User: The target is an ArsR family transcriptional regulator from Prevotellaceae: MEDKDFNRIKVVLVEHKGLDDKKCEALLLDSLKDHGSLTKPEIVRLLWDVLPDQLDDKQKEYKINNLLRKLRKEGKISNTTIAGNKSTWALVNG

The starting minibinder is: SSEEAERRLMERLKPVVREQSKIRFGGDPKKARRYFRGLLIVIGMQSPRLKRILKKVIDEVLQ

A model of the two together, with the target as the first chain:
């Protein structure tokens, strides 16, 4: 039992090379559930280090922006502008 | 007991997390913590129990 559990976690820790788009979506939605809302810089900090290592900074920025656009279009998240033109993102219905 | 099994699993995982943190991030605990907490999504899809256990390890090792 313990050896199977250890090996399952070890494979994830050792062999993953970053999260694909689907898992990045799940991570963002999970974090919004936990925190209620996140600002754009907080979302960038959340996702930057889990994106694949081969992506350069521009590609990482593009992926994050596309993920936000996709989830908003799907009706899963929304954003509001707060003071100073800062915006926050939150789950729709939550 | 279930608690003893969990503690043994945690102790086995700690050196793996430390070594992977060193390999991937040169031992930068902030980057490593963000990365490995993100991987909890992968484990959680398989087992909420293992997600909880790994989260404890990450929080303890990568402060």
């Amino acid at each position: 039992m313990e050896d199977k559990d250890f090996n399952r976690i070890k494979v994830v820790l050792v062999e993953h090379k970053g999260l694909d788009d689907k898992k990045c979506e799940a991570l963002l939605l999970d974090s919004l559930k936990d925190h209620g809302s996140l600002t754009k810089p907080e979302i960038v900090r959340l996702l930057w280090d889990v994106l694949p290592d081969q992506l350069d900074d521009k590609q990482k920025e593009y992926k994050i922006n596309n993920l936000l656009r996709k989830l908003r279009k799907e009706g899963k998240i929304s954003n509001t502008t707060i003071a100073g033109n800062k915006s926050t993102w939150a789950l729709v219905n939550g | 007991s279930s608690e003893e099994a969990e503690r043994r699993l945690m102790e086995r995982l700690k050196p793996v997390v430390r070594e992977q943190s060193k390999i991937r991030f040169g031992g930068d605990p902030k980057k490593a913590r963000r990365y490995f907490r993100g991987l909890l999504i992968v484990i959680g899809m398989q087992s909420p129990r293992l997600k909880r256990i790994l989260k404890k390890v990450i929080d303890e090792v990568l402060q």

Where does it sit?

Model: Its three helices cover a hydrophobic patch formed by target F6, I9, V12 and L13, with salt bridges to surrounding acidic residues, including target D5 and D49. All structures and outcomes here are computed, not measured, and real binding may differ. Each mutant is built on the reference, the best design so far, and compared with it.

User: Does K22→E/K31→R/R34→N increase binding, decrease it or leave it unchanged?

Model: Predicted binding increases, and this becomes the reference. Binder K31 only rests against target D49, whereas R31 forms a salt bridge, replacing the one R34 supplies. Binder N34 just grazes target R45, and position 22 has no lasting contact either way. The relocated bridge may help, but the edits come together.

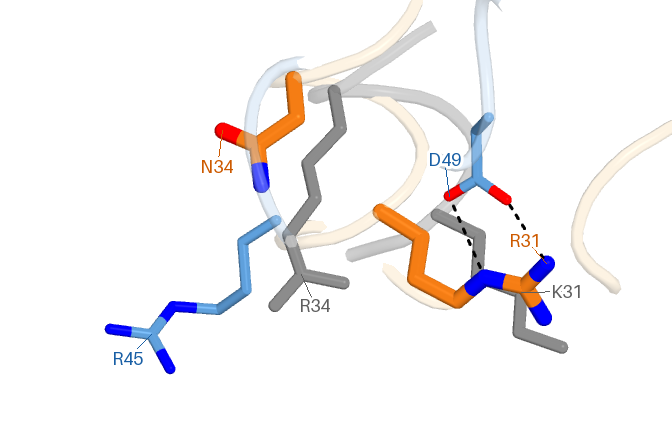
R34→N and K31→R beside target R45 and D49, with old side chains gray, new ones orange and target residues blue. These views use one predicted model apiece and draw its polar contacts as dashes; the text follows the consensus of the predictions, so the two can differ.

User: How does L39→P alter recognition of the target?

Model: Predicted recognition worsens greatly. Proline still touches target V12, L13 and H16, as leucine does, but binder R24, F25 and Y35 each lose a contact. Lacking a backbone NH, proline probably distorts helix 2.

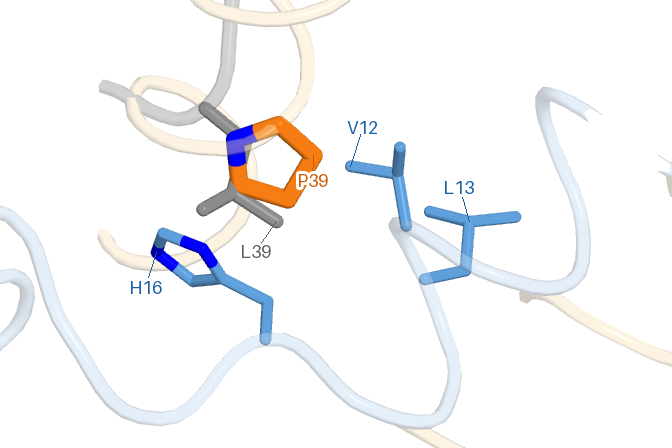
L39→P beside target V12, L13 and H16.

User: Is L13→M/R24→E/Q46→D good or bad news for binding?

Model: Very bad news, as predicted, and the binder cannot be placed reliably. In the reference, binder L13 touches target F6 and I9, R24 hydrogen-bonds to the backbone of target L13 and V14, and Q46 meets target R8. Glutamate cannot donate those bonds, which is one possible cause.

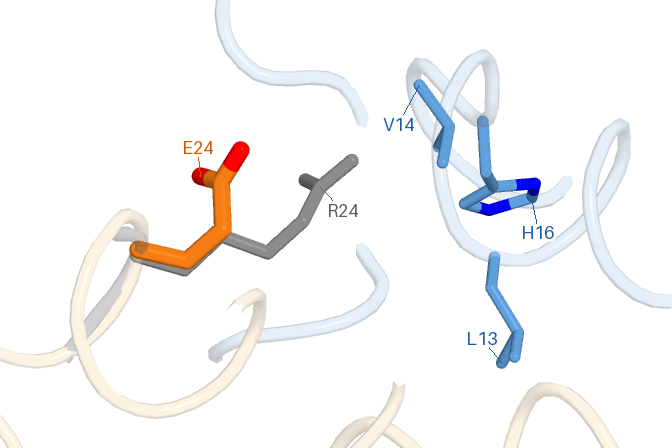
R24→E laid onto the reference pose, beside target L13, V14 and H16.

User: Is the F25→W mutant better, worse or the same?

Model: Worse, by prediction. Both rings lie against target D49, but binder Y35 loses its contact there and R24 loses a backbone bond. The larger ring may crowd its neighbours, outweighing a new bridge from binder R37 to target D34.

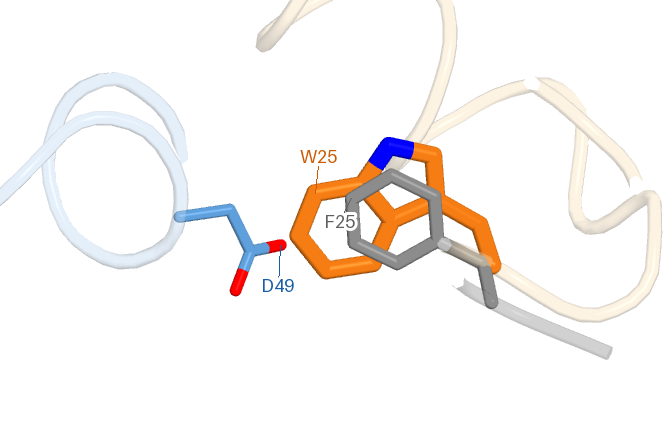
F25→W beside target D49.

User: Classify the effect of Y35→F/I41→Q/L50→R on binding.

Model: Modelled binding decreases sharply. Binder position 35 loses target D49, and position 41 keeps target L27 but loses K23 and A26. Binder R50 adds a bridge to target D5, yet brings positive charge close to target R8. Lost packing and repulsion could both contribute.

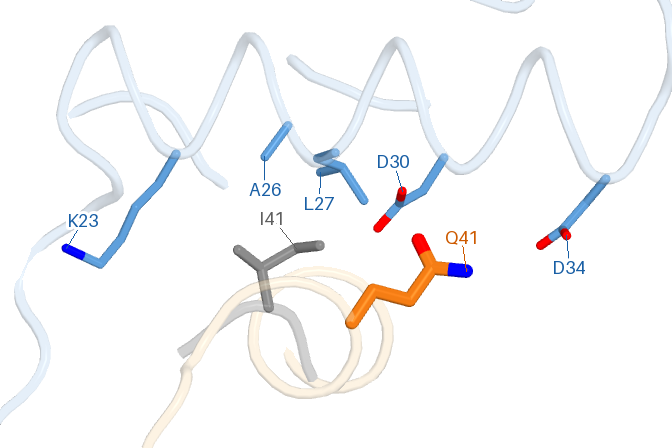
I41→Q beside target K23, A26, L27, D30 and D34.

User: What does G38→K/M45→E/L50→W do to recognition?

Model: Predicted recognition is far poorer, with no dependable arrangement of the complex. In the reference, binder G38 skims target L19, L27 and V50, M45 meets target K23, and L50 meets target D5 and I9. Lysine may not fit where glycine sits, though no edit is isolated.

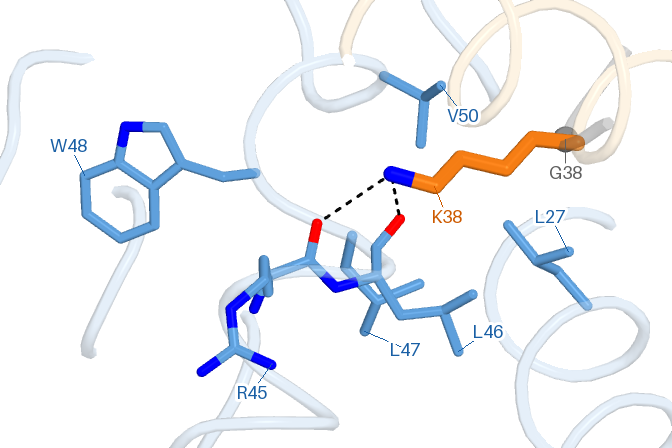
G38→K among target L27, R45, L46, L47, W48 and V50.

User: Is F25→M/I41→K/I43→V good or bad news?

Model: Very bad news for expected binding, and again the placement is uncertain. Reference F25 touches target D49, I41 covers target K23, A26 and L27, and I43 covers target I9 and V12. A positive charge near target K23, or reduced hydrophobic bulk, might be responsible.

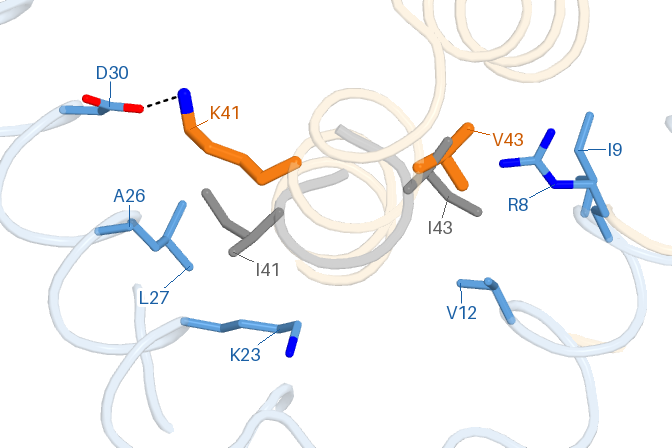
I41→K and I43→V beside target I9, V12, K23, A26 and L27.

User: How does N34→D/F36→Q/G38→V compare with the reference?

Model: It is predicted to be far worse. Binder D34 gains hydrogen bonds to target S31 and H35, and V38 presses against target L27 and V50. However, position 36 loses target L13, and binder R31 loses its bridge. The new contacts may reflect a shift that disrupts more useful ones.

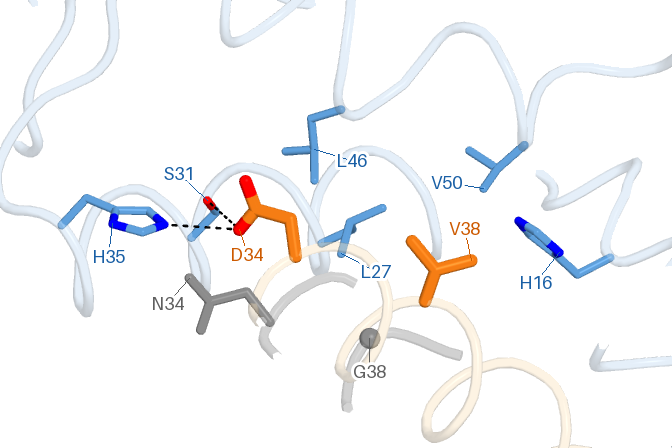
N34→D and G38→V, with the old binder laid onto the new pose, near target L27, S31, H35, L46 and V50.

User: Does R31→K raise binding, lower it or leave it unchanged?

Model: It lowers predicted binding greatly. Arginine bridges to target D49, while lysine hardly reaches it. Since charge is conserved, arginine's longer reach and forked hydrogen-bonding group are the likely advantage.

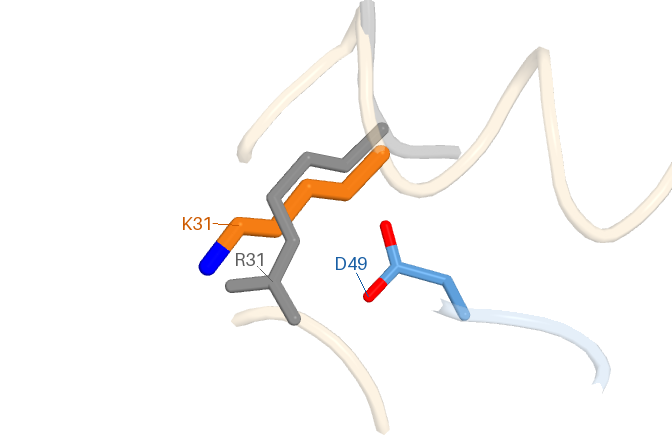
R31→K beside target D49.

User: How does R12→S affect recognition?

Model: Modelled recognition is about unchanged, so the reference stays. Serine gives up the bridge to target D3 but still touches target F6, suggesting that this bridge contributes little.

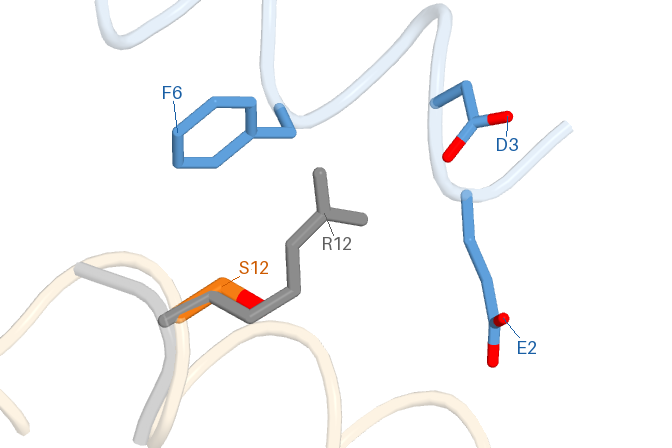
R12→S beside target E2, D3 and F6.

User: Is R12→K good or bad news?

Model: Neither: predicted binding is about the same, and the edit is not kept. Lysine preserves both the bridge to target D3 and the contact with target F6. The swap that is costly at binder position 31 is tolerated here.

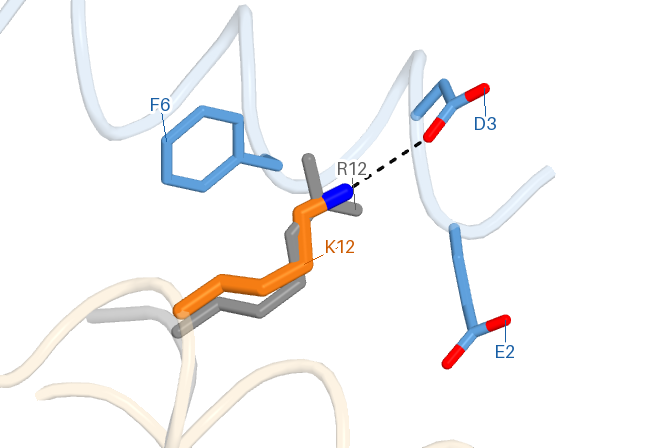
R12→K beside target E2, D3 and F6.

User: Is R31→P better, worse or the same?

Model: Far worse, by prediction. Proline touches target D49 but cannot form arginine's salt bridge, and binder Y35 loses its contact with that residue too. This again points to the bridge's value.

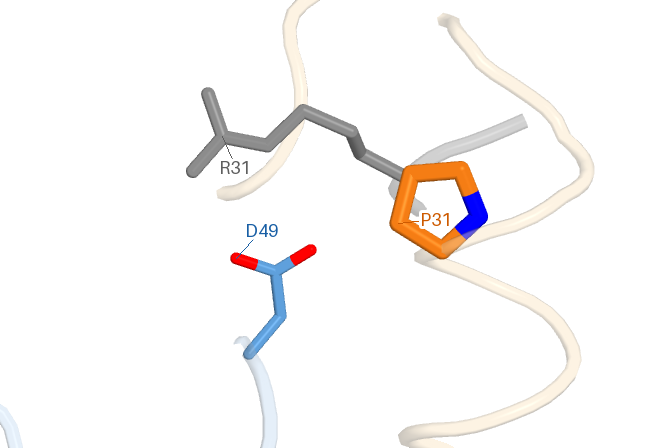
R31→P beside target D49.

User: Classify the effect of L13→M/R49→L/L50→V on binding.

Model: Computed binding decreases greatly. Binder M13 and V50 still meet target I9 but lose target F6 and D5, respectively. Binder L49 gives up the bridge to target D5 and only brushes target M1. Thinner coverage of this target helix is a plausible cause.

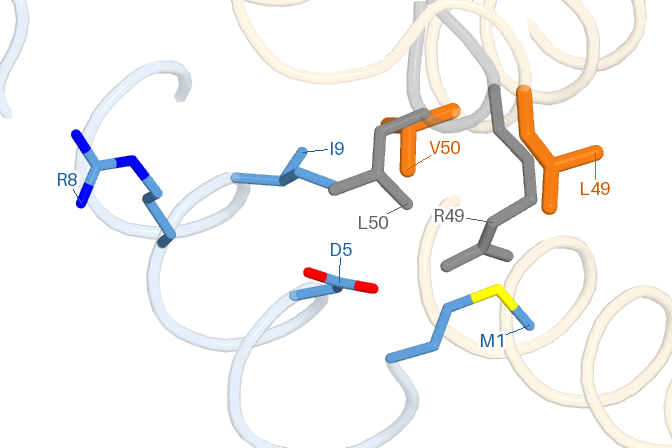
L50→V and R49→L beside target M1, D5, R8 and I9.

User: How does L39→K alter recognition?

Model: Predicted recognition improves, making this the reference. Lysine keeps leucine's packing against target V12 and L13, loses target H16, and adds hydrogen bonds to the backbone of target V12 and E15. Its hydrocarbon stem seems to replace leucine while its amine satisfies carbonyls at the end of the target helix. This apparently outweighs the loss of binder R24's backbone bonds.

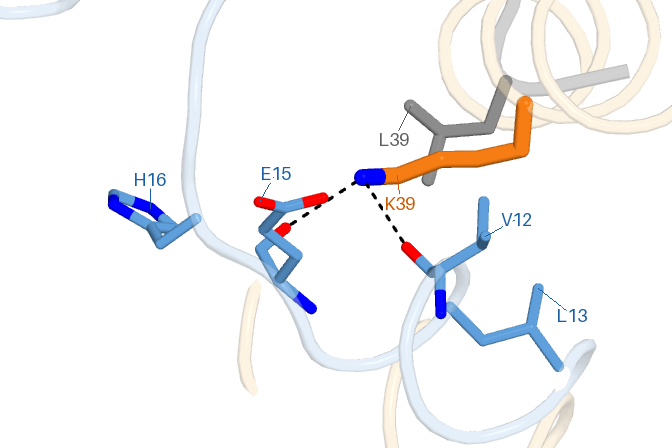
L39→K beside target V12, L13, E15 and H16.

User: Is R31→K/N34→R/K56→R good or bad news?

Model: Very bad news for predicted binding. Binder K31 lets go of target D49, while position 34 leaves target L46 to bridge to D49, which binder R37 also reaches. Position 56 has no stable contact either way. Bridges from other positions seem unable to replace the one from R31.

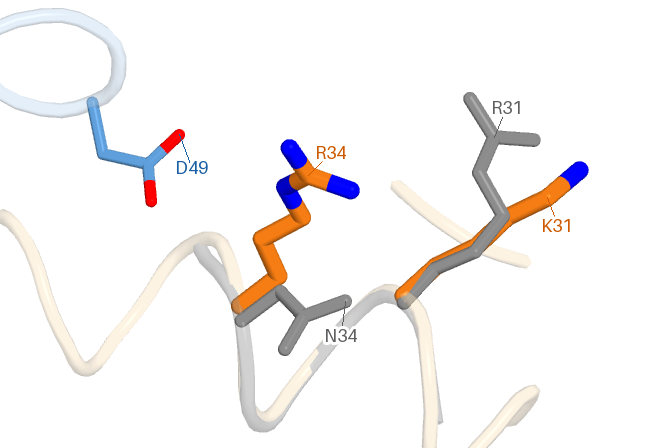
N34→R and R31→K beside target D49, with the old binder laid onto the new pose.

User: Is P29→K/R52→P better, worse or the same?

Model: Better, by prediction, and it becomes the reference. Neither position holds a target contact before or after, though binder V17 now meets target L13. The contacts do not clearly explain the gain.

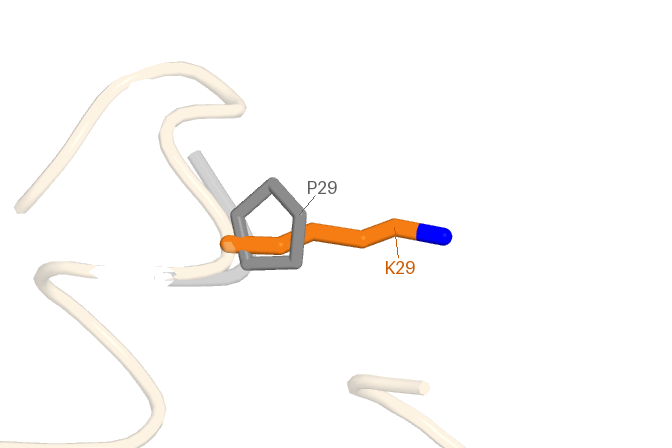
P29→K, with no target residue near enough to draw.

User: Does N34→R increase binding, decrease it or leave it unchanged?

Model: Expected binding is about unchanged, so N34 stays. Asparagine bonds to the backbone of target R45 and touches target L46. Arginine instead lies against target R45 despite their like charges, and binder I41 gains target D30. These changes may roughly cancel.

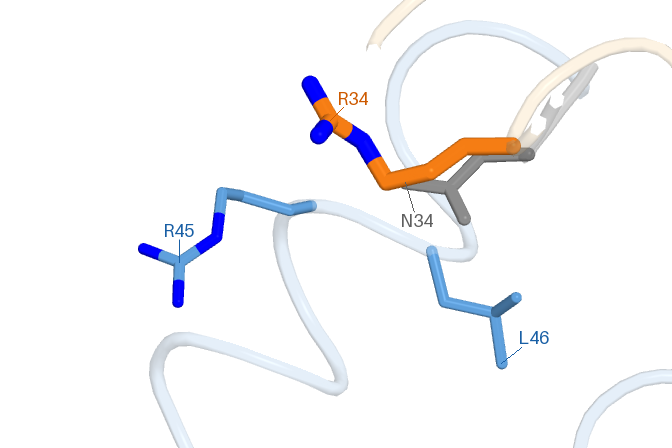
N34→R beside target R45 and L46.

User: Which design is best overall?

Model: The one carrying K22→E/P29→K/K31→R/R34→N/L39→K/R52→P, which has a confidently modelled interface and is predicted to bind far better than the start: SSEEAERRLMERLKPVVREQSEIRFGGDKKRARNYFRGKLIVIGMQSPRLKPILKKVIDEVLQ

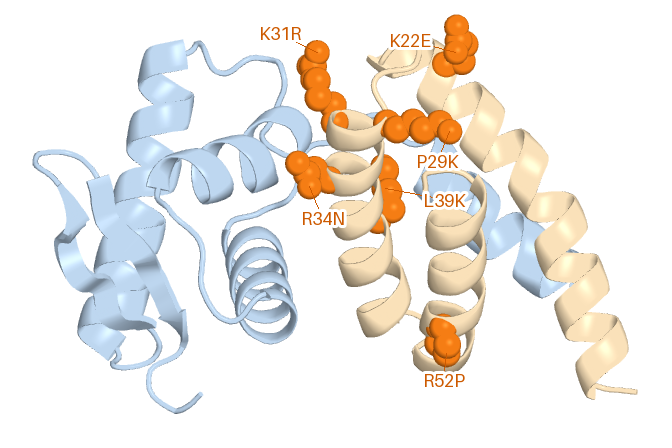
The final complex, with the target pale blue, the binder pale orange and side chains that differ from the start as orange spheres.

User: What does this target want from a binder?

Model: The predictions favor a hydrophobic face, with binder L9, L13, V16, F36, I43, L50 and L54 over target F6, I9, V12 and L13, and binder I41 against target A26 and L27. They also favor a small residue at binder 38, hydrogen-bond donors at 24 and a positive charge at 49 facing target D5, although all this rests on contacts and combined edits.

Single edits give firmer guidance for the binder: arginine at 31 to bridge to target D49, lysine at 39 to combine packing with backbone bonds, and phenylalanine over tryptophan at 25. Binder 12 accepts serine or lysine, and 34 accepts arginine. The predictions disfavor proline at 31 or 39, lysine at 31 and, less certainly, polar replacements at 36, 41 or 50.